The binder covered a largely basic patch on a DNA-binding protein from Gordonia, where arginine and lysine side chains lie among exposed tyrosines on a surface of helices, strands and a connecting loop.

Target sequence: MTQTRKTATISLSEVRAMCEREAVVELRPALRIFGISEPTGYRMAKYCPDQLPFKVLRVGSRYKVPTASLLAALDIPAADADRQLTA

Starting binder, a 94-residue minibinder: SPRELELARQLGEVGREIREGERAGAPEEEMEELWSEFFDLLEEVEDRMVARLDEEGAARANRANEATMDALLFGDPEAFDRAVEELRRLALLP

In silico complex, binder last:
């Protein structure tokens, strides 16, 4: 354990399960998947969202991530996991 | 709402701790904890205000939350204090 929140310990099955339950996910879990810190991720979401590996939607003070965009960023088919993360 | 007032106070306090930590070069782990706490508070106060206030009040709460977040992210202490004060005013609405 690296003692940081950025370390990706999330398995492919956890990502798929989260995406199957929701049409969108919160920004904070999505940042964790990619090891992006919260302040960096929120600055990017506001001012350079095209630099994030996924699409963001603004809802009030919150950002949501469409699950299709998250899966695409991980190269995972939305309804099928026949293309896995490169390992 | 007394709970919302306390959340706004805590937001102000955590924001000041983040600014001080950044200026002083606080350890990465400490900063990550503070930012996590900040976003937890921000989300909770917004959820509570949106659930309690009418449509116009909820819109004000959304804007005040956004302003609070933005001011901290960009290091604008005066804007931060003004945004937190707006949250306090909203917390006092019936």
């Amino acid at each position: 354990m690296t003692q940081t929140r950025k370390t990706a310990t999330i398995s492919l099955s956890e990502v798929r399960a989260m995406c199957e339950r929701e049409a969108v996910v919160e920004l904070r879990p999505a940042l964790r998947i990619f090891g992006i810190s919260e302040p960096t991720g929120y600055r990017m979401a506001k001012y350079c969202p095209d630099q994030l590996p996924f699409k963001v939607l603004r809802v009030g003070s919150r950002y949501k991530v469409p699950t299709a965009s998250l899966l695409a960023a991980l190269d995972i088919p939305a309804a099928d996991a026949d293309r896995q993360l490169t390992a | 709402s007394p709970r919302e007032l306390e959340l706004a106070r805590q937001l102000g306090e955590v924001g000041r701790e983040i600014r001080e930590g950044e200026r002083a070069g606080a350890p990465e782990e400490e900063m990550e904890e503070l930012w996590s706490e900040f976003f937890d508070l921000l989300e909770e106060v917004e959820d509570r205000m949106v659930a309690r206030l009418d449509e116009e009040g909820a819109a004000r709460a959304n804007r005040a939350n956004e302003a609070t977040m933005d001011a901290l992210l960009f290091g604008d202490p005066e804007a931060f204090d003004r945004a937190v004060e707006e949250l306090r005013r909203l917390a006092l609405l019936p």

The target's helices contributed Arg28, Glu38, Pro39, Tyr42, Arg43, Lys46 and Tyr47, while Arg58, Ser61 and Arg62 lay in the strand and loop region. The binder met this surface with its second and third helices. All structures and binding effects described here were computed, and none was measured. Each round tested mutations on the working design, the best one up to that point.

## Round 1: Positions 28, 33 and 72

With E28F/E33G/L72D, predicted affinity was far lower, and the complex could not be modelled reliably. In the binder, Glu28 had made no lasting contact, Glu33 had paired with the target's Arg5, and Leu72 had only grazed the target's Arg43. Such sparse contacts hardly explain the result. Glycine may have loosened the second helix, or aspartate may have disturbed the third.

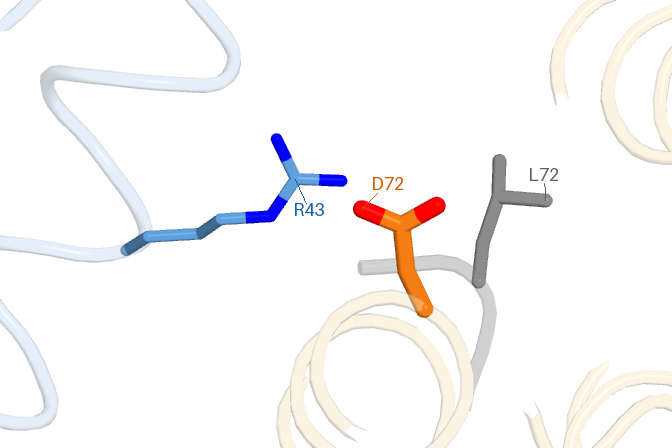
L72D near Arg43, overlaid on the earlier pose, with the old side chain gray, the new one orange and the target blue. Dashes in these pictures mark polar contacts in a single prediction; a bond that most other predictions lack is treated as absent in the text.

## Round 2: Positions 66 and 74

The E66I/F74Y variant was predicted to bind much more weakly, and its placement was uncertain. The binder's Glu66 had formed salt bridges with the target's Lys46 and Arg58, and its Phe74 had rested against the target's Tyr47. Isoleucine brings a branched hydrocarbon to a charged spot, and tyrosine adds a hydroxyl that needs room and a partner. Either could have been responsible.

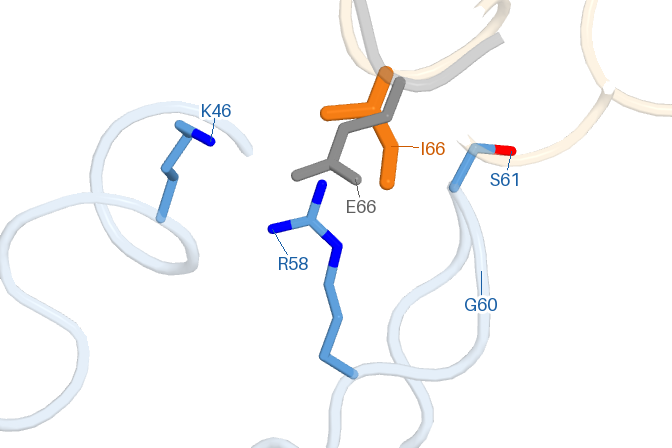
E66I overlaid on the earlier pose, with target Lys46, Arg58, Gly60 and Ser61.

## Round 3: Along the second helix

E33P/F39I/E43F left predicted affinity about the same and was not kept. The binder's Ile39 touched the same target residues as Phe39 had: Arg28, Glu38 and Tyr42. Its Phe43 gave up the salt bridge to the target's Arg28 but lay against that residue and Arg62, preserving the backbone hydrogen bond with the latter. An aromatic ring can stack on arginine, which may have compensated.

The binder also lost its links from position 33 to Arg5, Glu66 to Lys46 and Leu73 to Pro39, while its Glu22 gained a salt bridge to the target's Arg43.

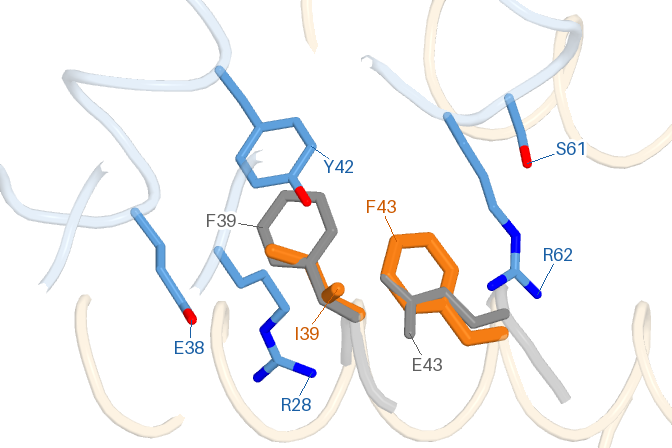
E43F and F39I with target Arg28, Glu38, Tyr42, Ser61 and Arg62.

## Round 4: The end of the third helix

Predicted affinity decreased with L72I/L73I/F74N. The binder's Leu73 had touched the target's Pro39 and Arg43, with a backbone hydrogen bond to the arginine, whereas Ile73 kept only the packing against Arg43. Asn74 did not replace the binder's contact with the target's Tyr47, and Ile72 made no lasting contact.

The binder shifted, losing the contacts from its Ser36 to the target's Glu38 and from its Glu43 to the target's Arg62. New contacts from binder Asn62 to target Arg58 and Ser61 apparently did not make up for this.

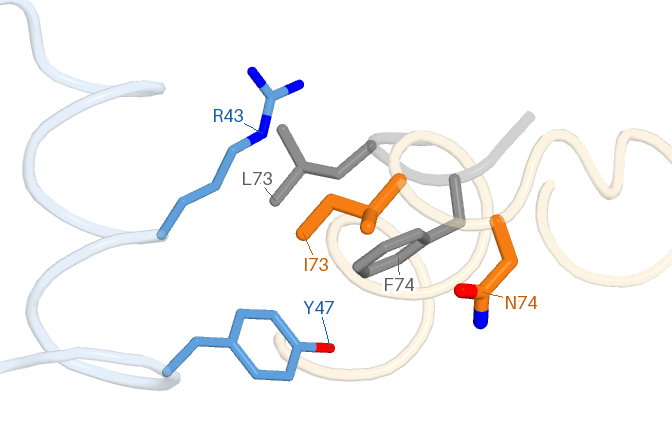
L73I and F74N with target Arg43 and Tyr47, the old binder overlaid on the new pose.

## Round 5: Positions 32, 72 and 73

E32N/L72R/L73N was far inferior by the score and gave no dependable model. The binder's Glu32 and Leu72 had been marginal to the interface, but its Leu73 had covered the target's Pro39 and Arg43. Asparagine is a poor substitute for that nonpolar surface, and the binder's new Arg72 may also have been repelled by the target's Arg43.

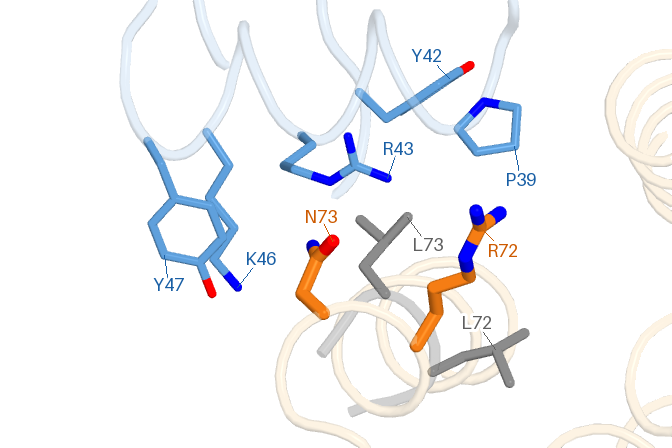
L73N and L72R with target Pro39, Tyr42, Arg43, Lys46 and Tyr47.

## Round 6: Positions 39 and 70

Predicted affinity decreased sharply with F39G/D70P, and no convincing complex emerged. Glycine removed the binder's ring from among the target's Arg28, Glu38 and Tyr42, while proline removed the acid that had paired with the target's Lys46. Both residues also tend to destabilize helices, so the fold may have suffered too.

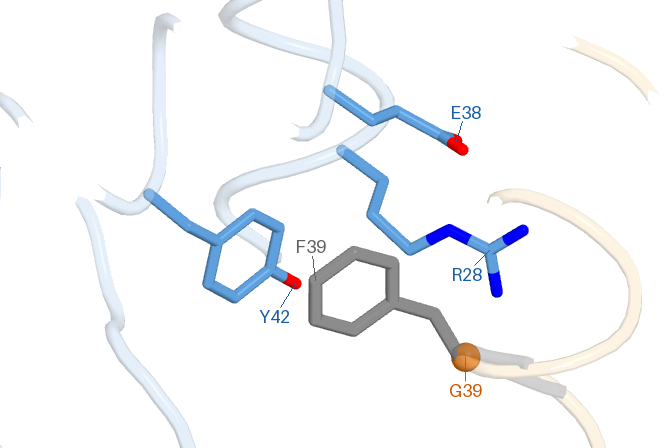
F39G overlaid on the earlier pose, with target Arg28, Glu38 and Tyr42.

## Round 7: Positions 47 and 73

D47W/L73E was predicted to bind far more weakly, with its position on the target unresolved. Tryptophan could not reproduce the salt bridge from the binder's Asp47 to the target's Arg62. Glutamate at binder position 73 might seem a good partner for the target's Arg43, but leucine had been packing there and against Pro39, and burying a charge was probably costly.

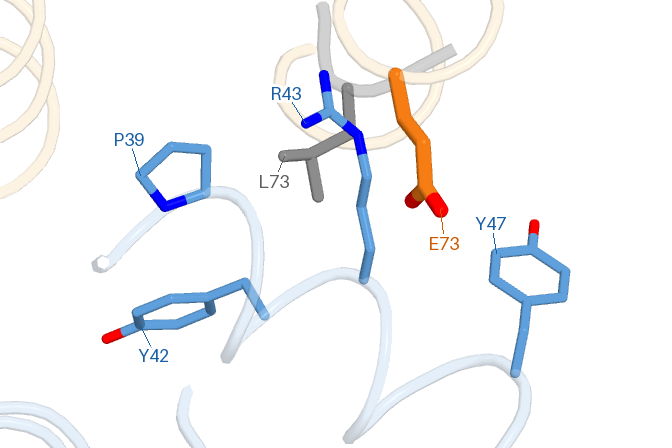
L73E overlaid on the earlier pose, with target Pro39, Tyr42, Arg43 and Tyr47.

## Round 8: Positions 32, 62 and 65

With E32D/N62E/N65Y, predicted affinity was higher, and this variant became the working design. The binder's Asn65 had only brushed the target's Ser61, but Tyr65 lay against both Ser61 and Arg62 of the target and hydrogen bonded to the arginine. The binder's Glu62 touched the target's Ser61, where Asn62 had touched Gly60, and its Asp32 made no lasting contact.

Tyrosine, offering a broad ring and a polar tip to this loop, was the likeliest source of the gain, although it was not tested alone.

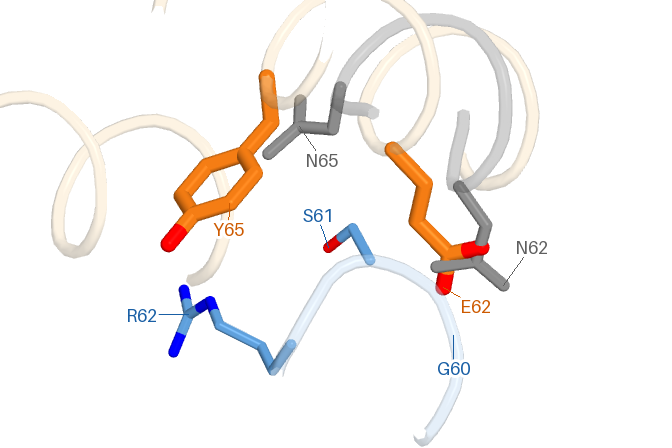
N65Y and N62E with target Gly60, Ser61 and Arg62.

## Round 9: Positions 62 and 66

Predicted affinity increased with E62R/E66S, and both mutations were carried forward. The binder's Arg62 lay against the target's Ser61, as the glutamate had. Its Ser66 gave up a salt bridge to the target's Arg58 and only skimmed Arg58 and Ser61, while its Phe74 gained contact with the target's Lys46.

Removing two acids beside a basic surface would not ordinarily be expected to help, and the contacts do not fully explain it. Perhaps the smaller serine let the third helix settle better.

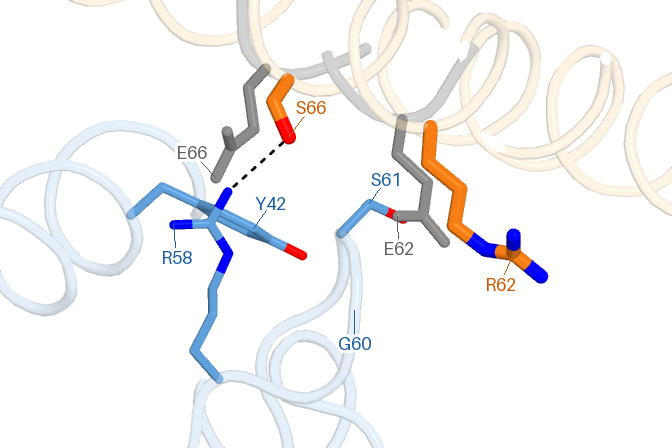
E66S and E62R with target Tyr42, Arg58, Gly60 and Ser61.

## Round 10: Positions 35, 36 and 47

W35M/S36H/D47L was much inferior by the score and could not be placed with confidence. The binder's Trp35 had covered the target's Pro39, its Ser36 had hydrogen bonded with the target's Arg28 and Glu38, and its Asp47 had paired with the target's Arg62. Histidine may have been too bulky for the serine's close approach, but the loss of the ring or the acid could have mattered as much.

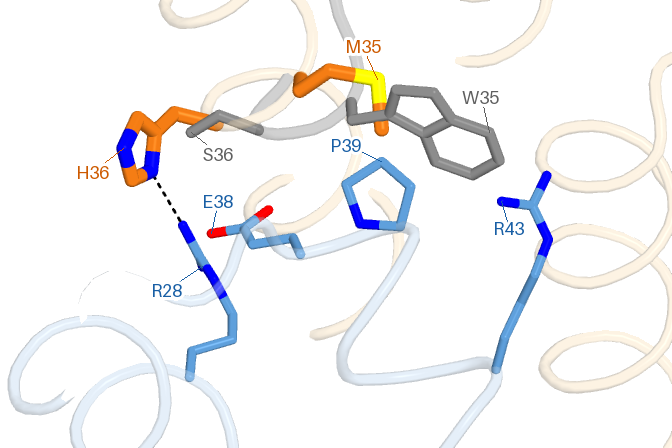
S36H and W35M with target Arg28, Glu38, Pro39 and Arg43.

## Round 11: Positions 45, 62 and 65

For V45A/R62N/Y65N, predicted affinity was much lower. Both new binder asparagines made only glancing contact with the target's Ser61, and the packing of binder Tyr65 against target Arg62 was gone. This fitted a useful role for the tyrosine. Binder position 45 had no lasting target contact before or after, though alanine could have weakened the binder's internal packing.

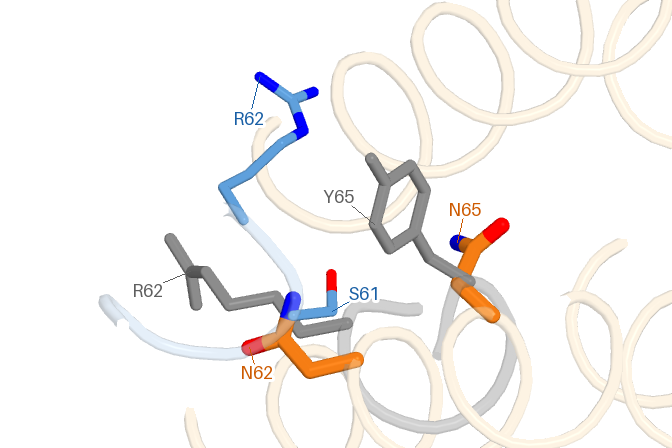
Y65N and R62N with target Ser61 and Arg62.

## Round 12: Positions 65 and 74

Y65L/F74M brought a large decrease in predicted affinity and left the binding mode uncertain. The binder's Tyr65 had lain against the target's Ser61 and Arg62, and its Phe74 against the target's Arg43, Lys46 and Tyr47. Both replacements were hydrophobic, which suggests that at least one site needed the flat face of a ring.

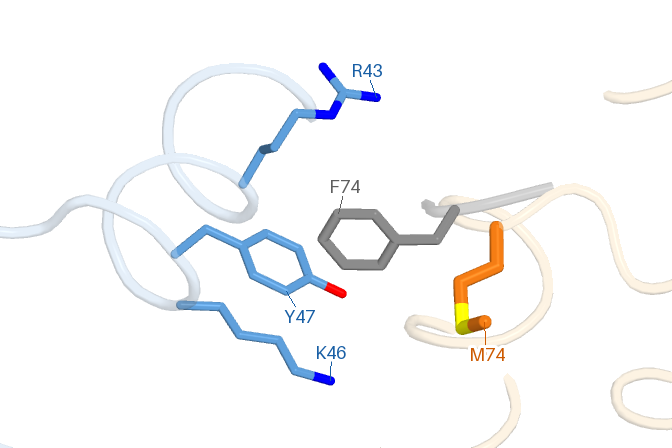
F74M with target Arg43, Lys46 and Tyr47.

## Round 13: Positions 22, 39 and 70

The E22Q/F39E/D70W variant was predicted to bind much more weakly and yielded no trustworthy complex. It removed the acids behind two salt bridges, from binder Glu22 to target Arg43 and from binder Asp70 to target Lys46. It also put a charge in the binder's Phe39 site, next to the target's Glu38. Since isoleucine had been accommodated there, that site seemed to want nonpolar bulk.

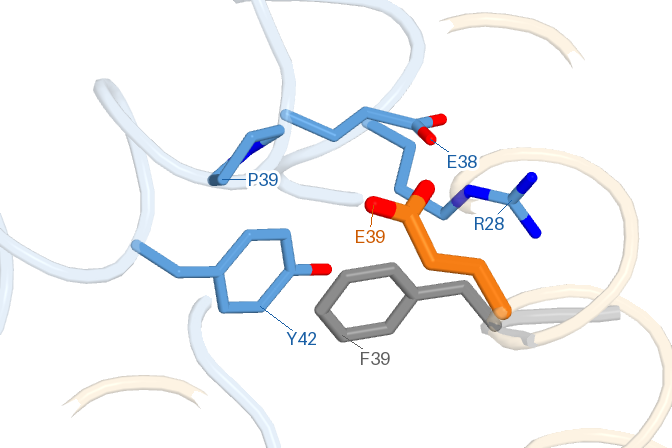
F39E overlaid on the earlier pose, with target Arg28, Glu38, Pro39 and Tyr42.

## Round 14: Positions 46 and 73

Predicted affinity was far lower with E46D/L73V. Each mutation shortened a binder side chain by one carbon. Asp46 kept the salt bridge to the target's Arg62 but lost the hydrogen bond to Ser61, and Val73 still touched the target's Tyr42 and Arg43 but no longer Pro39.

The binder's Arg62 also lost contact with the target's Ser61, and its Asp70 stopped packing against the target's Lys46 while gaining a hydrogen bond to Tyr42. Reach appeared to matter at one or both mutated sites.

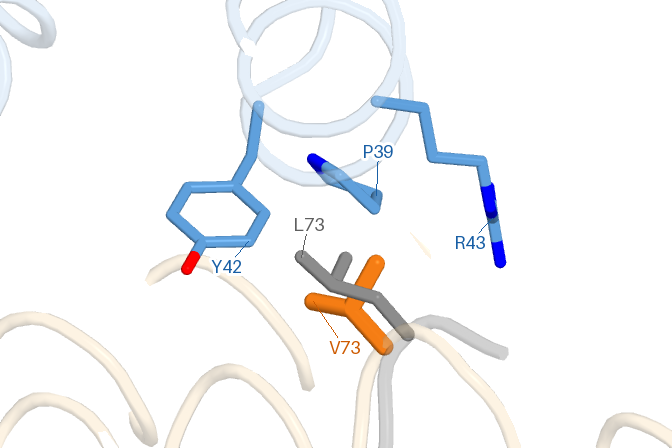
L73V with target Pro39, Tyr42 and Arg43.

## Round 15: The two methionines

M49I/M69I proved far inferior by the score, with no reliable placement. The binder's Met69 had rested on the target's Tyr42, while its Met49 had no lasting target contact. Isoleucine branches close to the backbone and may have fitted poorly where a flexible chain had lain, whether against the target or within the binder.

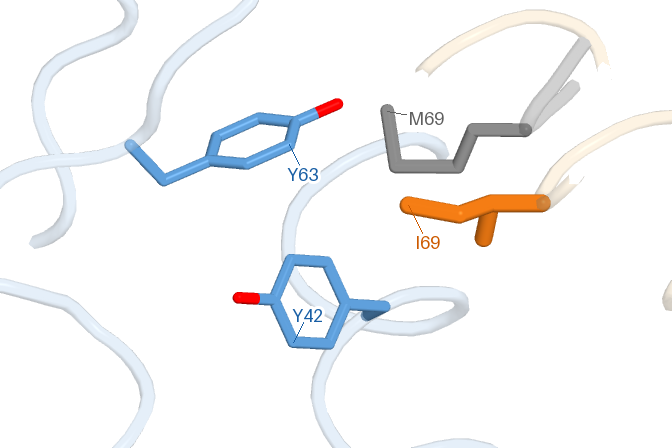
M69I with target Tyr42 and Tyr63.

## Round 16: Positions 46, 65 and 69

E46G/Y65F/M69K decreased predicted affinity greatly. The binder's Lys69 still lay against the target's Tyr42, but its Gly46 and Phe65 both lost hold of the target's Ser61 and Arg62. The binder's Glu43 also let go of the target's Arg62, packing against Arg28 instead, and its Ser36 lost a hydrogen bond to that Arg28. The release of the Ser61 loop was the probable cause, though the missing acid and missing hydroxyl could not be separated.

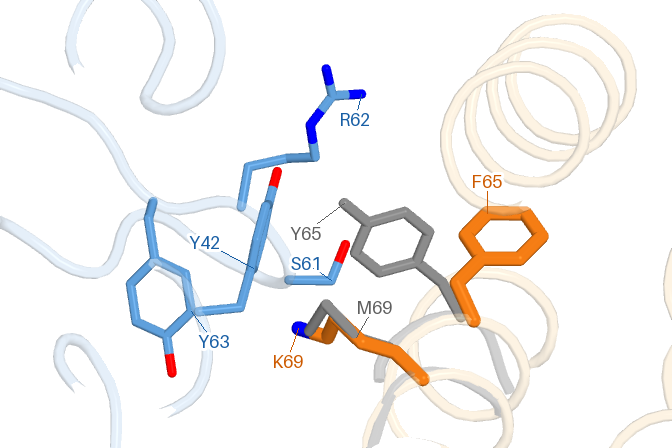
M69K and Y65F with target Tyr42, Ser61, Arg62 and Tyr63.

## Round 17: Positions 62, 69 and 72

With R62N/M69K/L72Q, predicted affinity was essentially unchanged, and the working design stayed as it was. The binder's Asn62 kept contact with the target's Ser61, its Lys69 lay on the target's Tyr42, and its Gln72 stayed clear of the interface. Lysine's long, unbranched chain apparently stood in for methionine. This suggested that the losses in rounds 11 and 16 arose mainly from mutations other than R62N and M69K.

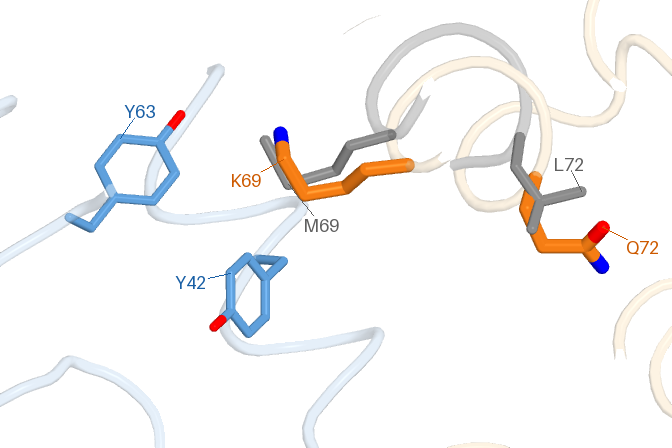
M69K and L72Q with target Tyr42 and Tyr63.

## Round 18: Positions 43, 65 and 70

E43R/Y65R/D70E was predicted to bind far more weakly, and no dependable arrangement was found. The binder's Glu43 had engaged the target's Arg28 and Arg62, and its Tyr65 had covered that same Arg62, so two new positive charges there probably caused repulsion. Glutamate at binder position 70 kept the charge facing the target's Lys46, but its own effect was unclear.

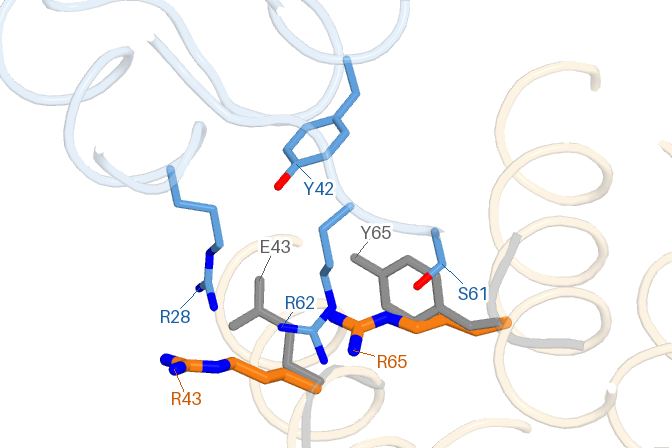
E43R and Y65R overlaid on the earlier pose, with target Arg28, Tyr42, Ser61 and Arg62.

## What the target wants from a binder

The best design came from round 9 and differed from the start by E32D/N62R/N65Y/E66S. Its predicted affinity was far higher than the starting binder's, and its interface was modelled with confidence.

Final sequence: SPRELELARQLGEVGREIREGERAGAPEEEMDELWSEFFDLLEEVEDRMVARLDEEGAARARRAYSATMDALLFGDPEAFDRAVEELRRLALLP

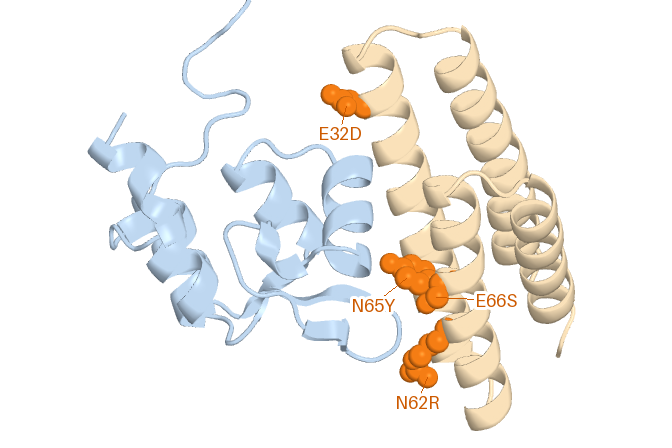
The final complex, with the target pale blue, the binder pale orange and side chains that differ from the start as orange spheres.

The predictions favored a binder with nonpolar packing around the target's Pro39, Tyr42 and Tyr47. The binder's Trp35, Phe39, Met69, Leu73 and Phe74 supplied it. Position 39 accepted isoleucine and position 69 a similarly long, unbranched lysine, but every variant that replaced Leu73 or Phe74 scored worse.

Around this packing, the favored design paired acids with the target's basic residues: binder Glu22 with Arg43, Asp40 and Glu43 with Arg28, Glu46 and Asp47 with Arg62, and Asp70 with Lys46. The binder's small Ser36 hydrogen bonded with the target's Arg28 and Glu38, and its Tyr65 covered the target's Ser61 and Arg62. Not every salt bridge was needed, since the binder tolerated phenylalanine at 43 and improved with serine at 66. Its positions 62 and 72 also allowed some variation.

The predictions argued against polar or shorter residues at binder position 73, glycine or a charge at 39, replacing Tyr65, shortening Glu46, and positive charge at 43 and 65. Because mutations were always tested in combination, these single-position preferences remain inferences.